Client: The target is a LysM domain-containing protein from Ophiocordyceps australis, possibly just one domain of it.

Target sequence: MRVISFLLGVAALGSAAPSAPKPLATLYTVRNYDGDAFPMYESGKCVDLPTLFSHNIESINLAKGVKCRLYYVPKCVPVDYYNEFTKNETFIDNPVWEAARCYSS

Starting antibody Fv: VH: EVKLVESGGGLVQPGGSRKLSCAASGFTVKKYIMAWVRQAPGKGPEWVAFIFENAKHTYYADTVTGRFTISRENAKNTLYLEMSSLRSEDTAMYYCARGDKKKSYIGVFGYWGQGTSVTVSS VL: DVVMTQTPLSLPVSLGDQASISCRSSQSVVDSEGITYLHWYLQKPGQSPKLLIYKVSNRFSGVPDRFSGSGSGTDFTLKISRVEAEDLGVYFCSQTYRFLGTFGGGTKLEIK

Co-folded model of the target and the binder:
Amino acid sequence: MRVISFLLGVAALGSAAPSAPKPLATLYTVRNYDGDAFPMYESGKCVDLPTLFSHNIESINLAKGVKCRLYYVPKCVPVDYYNEFTKNETFIDNPVWEAARCYSS
Amino acid sequence: EVKLVESGGGLVQPGGSRKLSCAASGFTVKKYIMAWVRQAPGKGPEWVAFIFENAKHTYYADTVTGRFTISRENAKNTLYLEMSSLRSEDTAMYYCARGDKKKSYIGVFGYWGQGTSVTVSS
Amino acid sequence: DVVMTQTPLSLPVSLGDQASISCRSSQSVVDSEGITYLHWYLQKPGQSPKLLIYKVSNRFSGVPDRFSGSGSGTDFTLKISRVEAEDLGVYFCSQTYRFLGTFGGGTKLEIK
């Protein structure tokens, strides 16, 4: 998985590929945090799931105090229509989501 | 050409049951978000139920939860609404509608059928 | 539920007139990125509603450019620059920001 960093500390090196910051959460395509990984970095930001992850999130690893809302259609609307996760999930047997928004504590 | 044709309406007594059908052509129903929407005489439309590409993913208006069931039969390219414990408030024209995942939101449906009327009267 | 209130309930016009229809939502239908989930439908006599405009101002496929939508927050307007006979019917606004989406009660556009 290629990871894109938002750390301010990497700006001094110009085009260097920075180390990834610690994500708020990681969404996985296979149970037990396996398969392809989709990291979530920005609190409160709606992120549409790429095709590989659409309807295909089978496990979720959350950083301490993080919650994530998974939405049934892109753009995280309707805003009150989601499944909320506040603990790690080692297996989700019917993933149906198209977008996610996570919140730090 | 996208076409949706509802059938199965009619007069029914309170407490009765009905099963509405929506025959689809010009597209494959399982590839789209599908919905039933109703319109009481002189009133605005009201969303009733949604079914997603994953047919286990269904949702209902509070006013019909526990009484209505949306389903589809992929082999016949047909959407259904099973209605039970019907009340006078369920009297309406019932439309099926096709959404589009590319439009990115539930409830914006560009294609509607012509409707089938359900009248609940004692 | 988000209540959608339309005014006027009836709008008599002559062909060729400009028409203006208002819609007010009981709550904001705008997301944190400024996207507004307010849509317009036209229901011609004896027909089902047809999508006309989505997300305030985007015309659906086949909709003539004499239709335009505007507004922000909770106040929205549909305008028809020159009314034609095919434009007559009942116009509904709807919101899809909160589940389930809701429709206004309608505005009937009719000939004087």
């Amino acid at each position: 998985m290629r990871v894109i960093s938002f750390l301010l500390g990497v700006a001094a090196l110009g085009s260097a590929a920075p180390s990834a910051p610690k994500p708020l959460a990681t969404l996985y395509t296979v149970r037990n945090y396996d398969g392809d990984a989709f990291p979530m970095y920005e609190s409160g930001k709606c992120v549409d799931l790429p095709t590989l992850f659409s309807h295909n999130i089978e496990s979720i690893n959350l950083a301490k105090g993080v919650k994530c809302r998974l939405y049934y259609v892109p753009k995280c609307v309707p805003v009150d229509y989601y499944n909320e996760f506040t603990k790690n999930e080692t297996f989700i047997d019917n993933p149906v989501w198209e977008a996610a928004r996570c919140y730090s504590s | 050409e996208v076409k949706l044709v509802e059938s199965g309406g009619g007069l029914v007594q309170p407490g009765g049951s009905r099963k509405l059908s929506c025959a689809a052509s010009g597209f494959t129903v399982k590839k789209y978000i599908m919905a039933w929407v109703r319109q009481a005489p002189g009133k605005g439309p009201e969303w009733v139920a949604f079914i997603f590409e994953n047919a286990k993913h269904t949702y209902y208006a509070d006013t019909v939860t526990g009484r209505f069931t949306i389903s589809r039969e992929n082999a016949k390219n047909t959407l259904y609404l099973e209605m039970s414990s019907l009340r006078s408030e369920d009297t309406a024209m019932y439309y099926c509608a096709r959404g589009d995942k590319k439009k990115s939101y539930i409830g914006v449906f560009g294609y509607w059928g012509q409707g089938t009327s359900v009248t609940v009267s004692s | 539920d988000v209540v959608m209130t339309q005014t006027p309930l009836s709008l008599p016009v002559s062909l060729g007139d400009q028409a203006s229809i208002s819609c007010r939502s009981s709550q904001s239908v705008v997301d944190s990125e400024g996207i507004t989930y307010l849509h317009w439908y036209l229901q011609k006599p004896g027909q089902s509603p047809k999508l006309l405009i989505y997300k305030v101002s985007n015309r659906f496929s086949g909709v003539p450019d004499r239709f335009s939508g505007s507004g922000s927050g909770t106040d929205f307007t549909l305008k028809i620059s020159r009314v034609e006979a095919e434009d007559l019917g009942v116009y509904f606004c709807s919101q899809t920001y909160r589940f389930l989406g809701t429709f206004g009660g309608g505005t009937k556009l009719e000939i004087k």

Where is the site?

Consultant: It is mostly loops, covering G44, H55, much of Y72 to Y81, N94 and V96, with E98 and R101 in strands. Every structure and binding effect here is computed, not measured. Antibody residues carry VH or VL and are numbered sequentially along each chain. The template is the best design so far.

Client: The starting design has no reliable pose, so its contacts are unknown. How does the swap VH H57Y, in CDR-H2, compare with it?

Consultant: It probably underperforms. The pose remains uncertain, so no contact explains why.

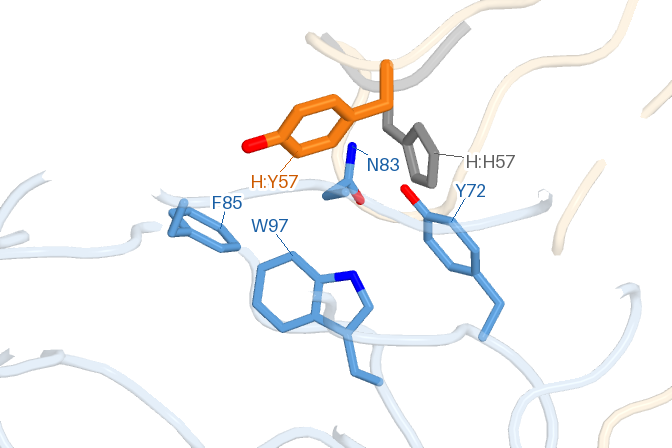
VH H57Y near target Y72, N83, F85 and W97, with the old side chain gray, the new one orange and target residues blue. In every panel, a dashed line is a polar contact in that particular model; some don't hold up in repeat predictions, and the text doesn't count them.

Client: Is VH S104A + VL F99W, in CDR-H3 and CDR-L3, harmful or helpful? Neither old residue has known contacts.

Consultant: Harmful, by prediction. There is still no dependable pose, and the two swaps' effects can't be separated.

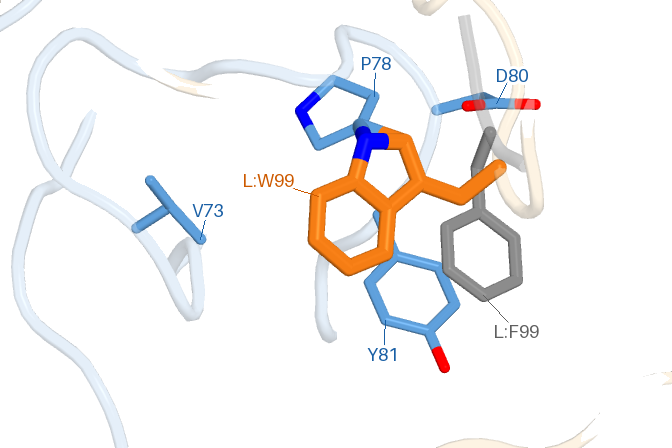
VL F99W beside target V73, P78, D80 and Y81.

Client: VL L100, in CDR-L3, is likewise unplaced. Does the antibody bind better with VL L100P?

Consultant: Yes, it is predicted to, and this variant becomes the template. The proline makes no consistent target contact. Its ring restricts the backbone, so it may hold the loop in a shape that lets its neighbours engage.

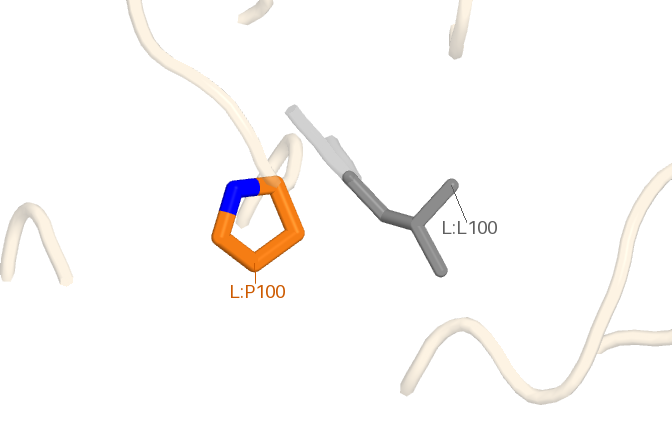
VL L100P, with no target residue near enough to draw.

Client: VH Y105, in CDR-H3, rests against target K75 and V77. Is VH Y105K a stronger or weaker binder?

Consultant: A weaker one in the model, with no trustworthy pose. Plausibly, the ring offers a broad packing surface, whereas lysine brings a positive charge close to target K75.

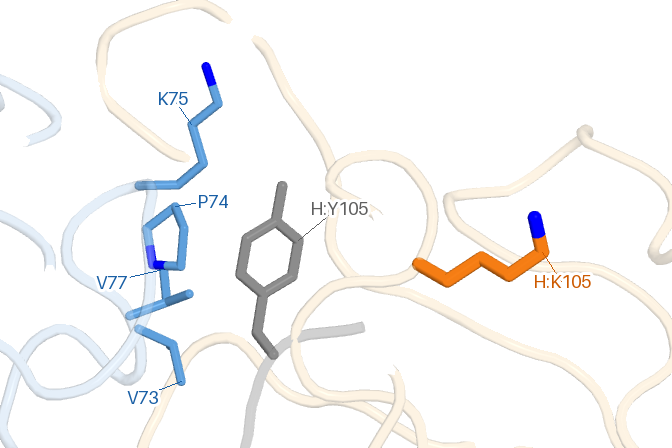
VH Y105K overlaid on the earlier pose, beside target V73, P74, K75 and V77.

Client: VH H57 now lies against target Y72. Sum up the consequence of VH H57I.

Consultant: Reduced binding is expected, and the pose becomes uncertain. A branched aliphatic side chain may meet that tyrosine less well than a flat, polar ring does.

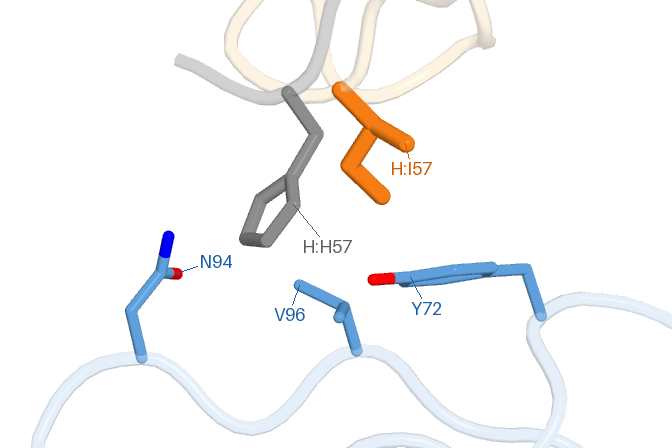
VH H57I near target Y72, N94 and V96.

Client: What is the net effect of VH H57V, replacing that same contact with target Y72?

Consultant: A predicted net loss. Valine reaches both target Y72 and V96, so touching more residues isn't enough. Histidine's shape or hydrogen-bonding ability may matter more.

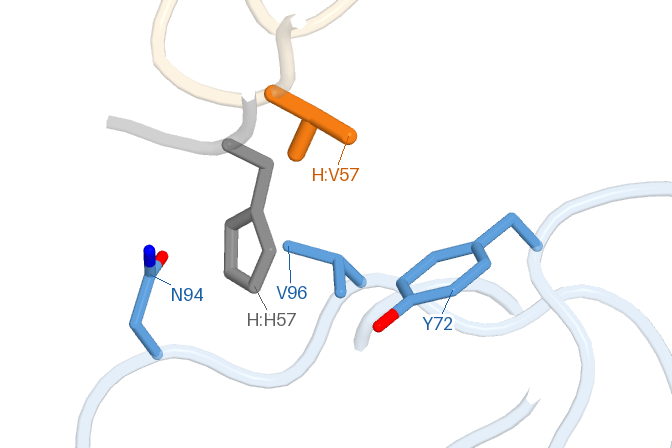
VH H57V with target Y72, N94 and V96.

Client: Evaluate VH N54H + VH H57W. In CDR-H2, the asparagine grazes target N94 and V96, while the histidine meets target Y72.

Consultant: It probably falls far short of the template, and no reliable pose emerges. Two larger side chains could crowd the loop, though neither can be blamed alone.

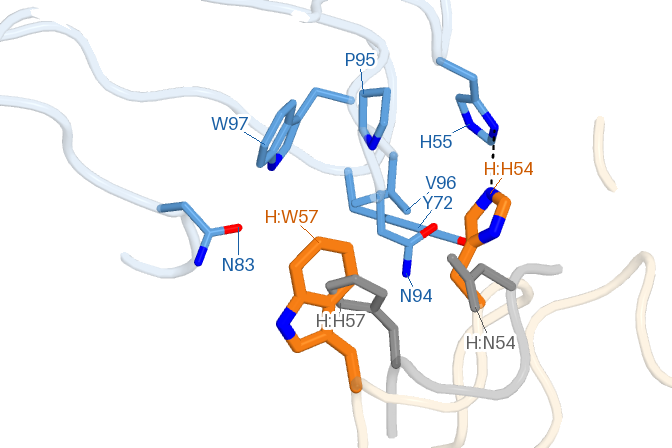
VH N54H + VH H57W near target H55, Y72, N94, V96 and W97.

Client: VL F99 sits against target P78 and Y81, and its backbone hydrogen-bonds to target D80. Does VL F99Y help or harm?

Consultant: It does substantial predicted harm, leaving the pose unresolved. Only a hydroxyl is added, which suggests this spot has little room for a longer rigid side chain or a polar tip.

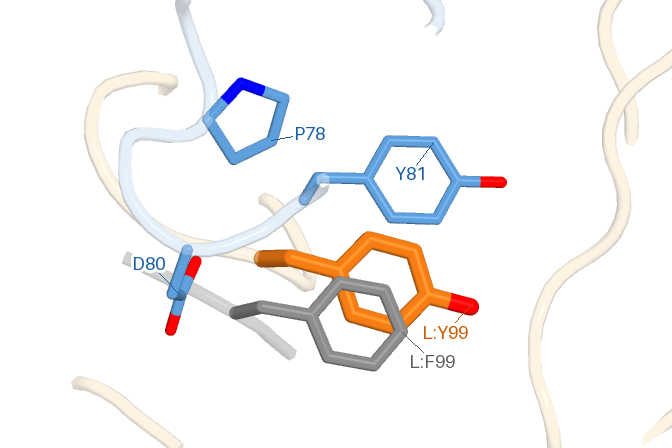
VL F99Y beside target P78, D80 and Y81.

Client: VL R98, also in CDR-L3, leans on target V79. Is binding better with VL R98Q?

Consultant: No, it is computed to be worse, without a settled pose. Arginine's long hydrocarbon stem may cover the valine better than glutamine can. Losing the charge could matter too, although no salt bridge is apparent.

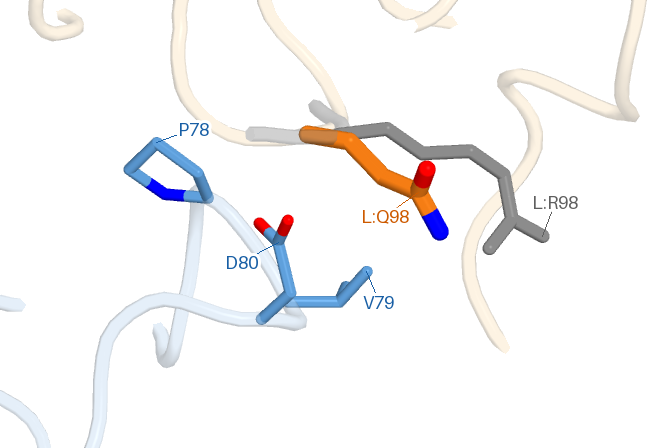
VL R98Q near target P78, V79 and D80.

Client: Take VL F99 again, with its packing against target P78 and Y81 and its backbone bond to target D80. Is VL F99M stronger or weaker?

Consultant: A much stronger binder, by prediction, and the new template. Methionine keeps the same partners and backbone bond, so the contacts alone don't explain it. A slim, flexible, nonpolar chain may settle in more comfortably than an aromatic ring.

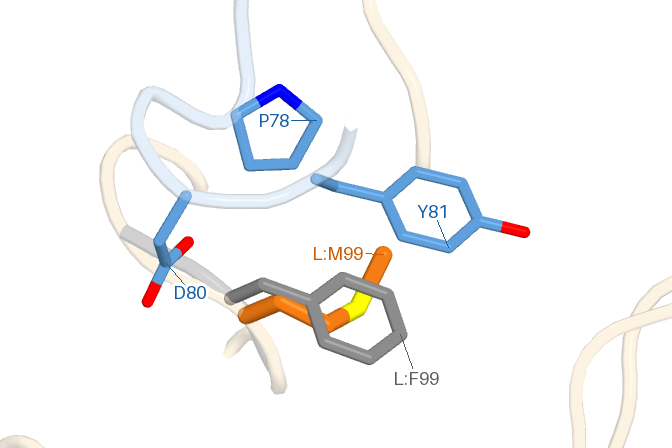
VL F99M with target P78, D80 and Y81.

Client: VH I106, in CDR-H3, touches target V73, P78 and Y81. VL S32, in CDR-L1, just brushes target R101. What is the upshot of VH I106F + VL S32D?

Consultant: Enhanced binding in the model, so both swaps join the template. Phenylalanine meets the same residues, perhaps filling that hydrophobic patch more fully, and aspartate forms a salt bridge with target R101. Either or both could be responsible.

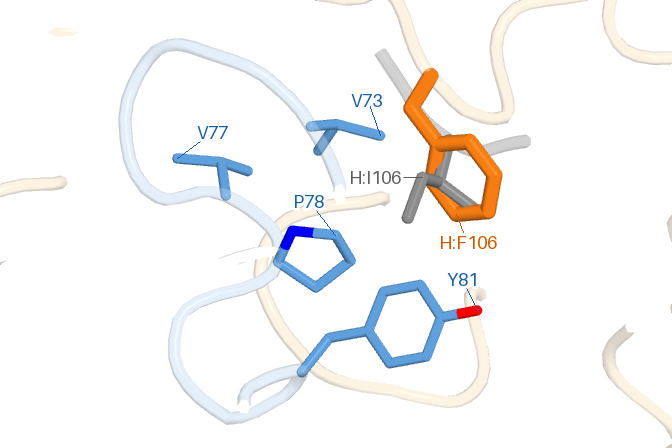
VH I106F among target V73, V77, P78 and Y81.

Client: VL Y37, in CDR-L1, contacts target V77. VL Y97, in CDR-L3, covers target V77 and V79 and makes a backbone-to-backbone hydrogen bond with the latter. What is the net effect of VL Y37D + VL Y97P?

Consultant: A large predicted loss, with no credible pose. Both rings leave the valines, and aspartate is a poor partner for a nonpolar surface. Proline also lacks a backbone NH and may distort the bonded segment. Each swap's share is unknown.

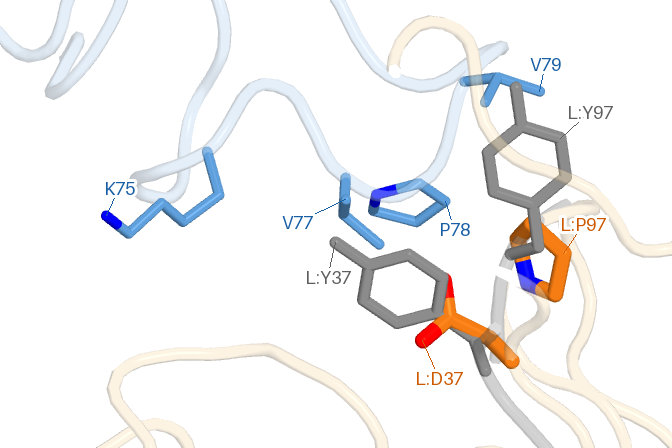
VL Y37D + VL Y97P near target K75, V77, P78 and V79.

Client: VH S104 only skims target P74 and K75. How does VH S104G compare?

Consultant: It probably matches the template, which stays unchanged. Glycine just grazes target K75. Next door, VH K103 trades its salt bridge with target E98 for one with target D48 and gains packing against target K75. The serine seems to add little, and the lysine's changes may balance out.

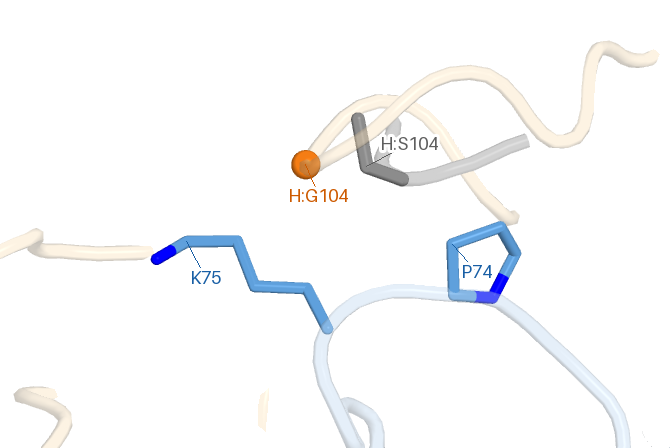
VH S104G beside target P74 and K75.

Client: VH F106 nestles against target V73, P78 and Y81, and VL Y37 against target V77. Is VH F106Y + VL Y37V helpful or harmful?

Consultant: Very harmful, the prediction says. The new tyrosine lies against target K75 instead, and the valine has no lasting contact. VH K103 loses its bridge to target E98, and VL Y97 loses target V77. The hydroxyl may not suit the hydrophobic patch, or valine may be too short, but neither swap is tested alone.

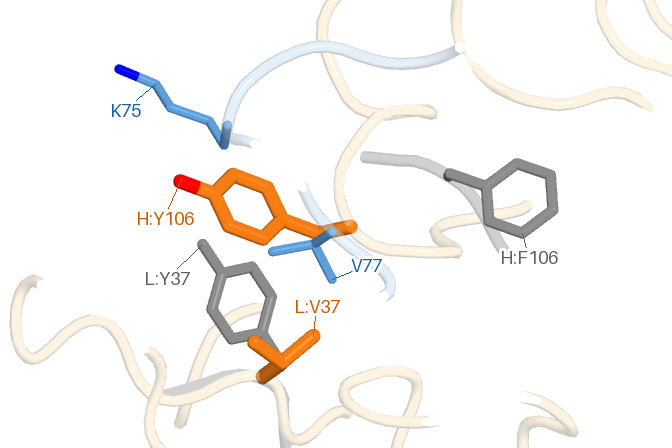
VH F106Y + VL Y37V near target K75 and V77, with the old binder overlaid on the new pose.

Client: Does VH F106S, on that same patch of target V73, P78 and Y81, improve binding?

Consultant: No, binding is expected to be worse. Serine hydrogen-bonds to the backbone of target P74, and VH K56 gains contact with target N94. These apparently can't make up for the lost hydrophobic packing.

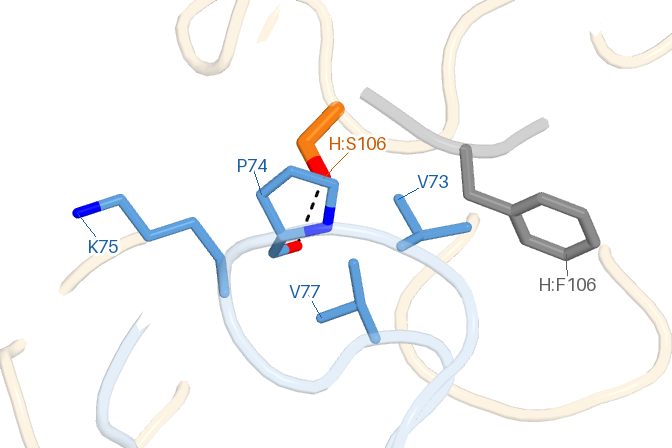
VH F106S near target V73, P74, K75 and V77, with the old binder overlaid on the new pose.

Client: Which design is best overall?

Consultant: The one carrying VH I106F + VL S32D + VL F99M + VL L100P. It is predicted to bind far better than the start, with a confidently modelled interface.

Final sequence: VH: EVKLVESGGGLVQPGGSRKLSCAASGFTVKKYIMAWVRQAPGKGPEWVAFIFENAKHTYYADTVTGRFTISRENAKNTLYLEMSSLRSEDTAMYYCARGDKKKSYFGVFGYWGQGTSVTVSS VL: DVVMTQTPLSLPVSLGDQASISCRSSQSVVDDEGITYLHWYLQKPGQSPKLLIYKVSNRFSGVPDRFSGSGSGTDFTLKISRVEAEDLGVYFCSQTYRMPGTFGGGTKLEIK

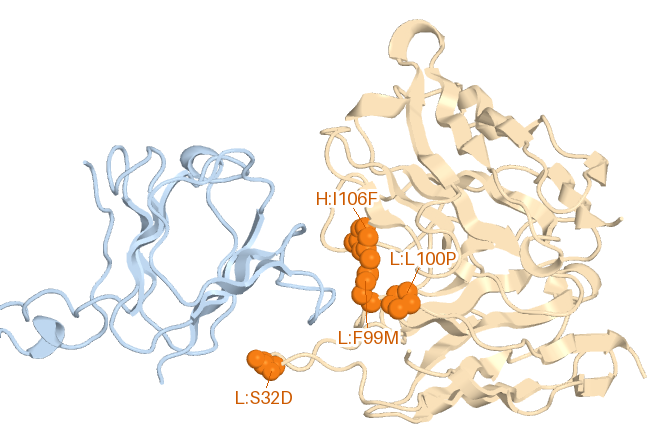
The final complex, with the target pale blue, the binder pale orange and side chains that differ from the start as orange spheres.

Client: So what does this target want from a binder?

Consultant: The predictions favor nonpolar cover for the target loop from V73 to Y81. That means phenylalanine at VH 106 and flexible methionine at VL 99, both against target P78 and Y81, which VH F52 and VH Y59 help by also covering the tyrosine. VL Y37, VL Y97 and VL R98 cover the target's V77 and V79. Backbone hydrogen bonds from VL Y97 and VL M99 secure CDR-L3, which VL P100 may brace.

Around that core, they favor keeping VH Y105 and VH H57, which in the final model touches target Y72 and hydrogen-bonds to target Y81. Complementary charges pair VL D32 with target R101 and VH K103 with target E98, though neither bridge's value is isolated.

They disfavor tyrosine at VL 99, serine at VH 106, lysine at VH 105, glutamine at VL 98, and aliphatic or larger aromatic side chains at VH 57. Removing the light-chain tyrosines also looks risky, although that evidence comes only from paired swaps.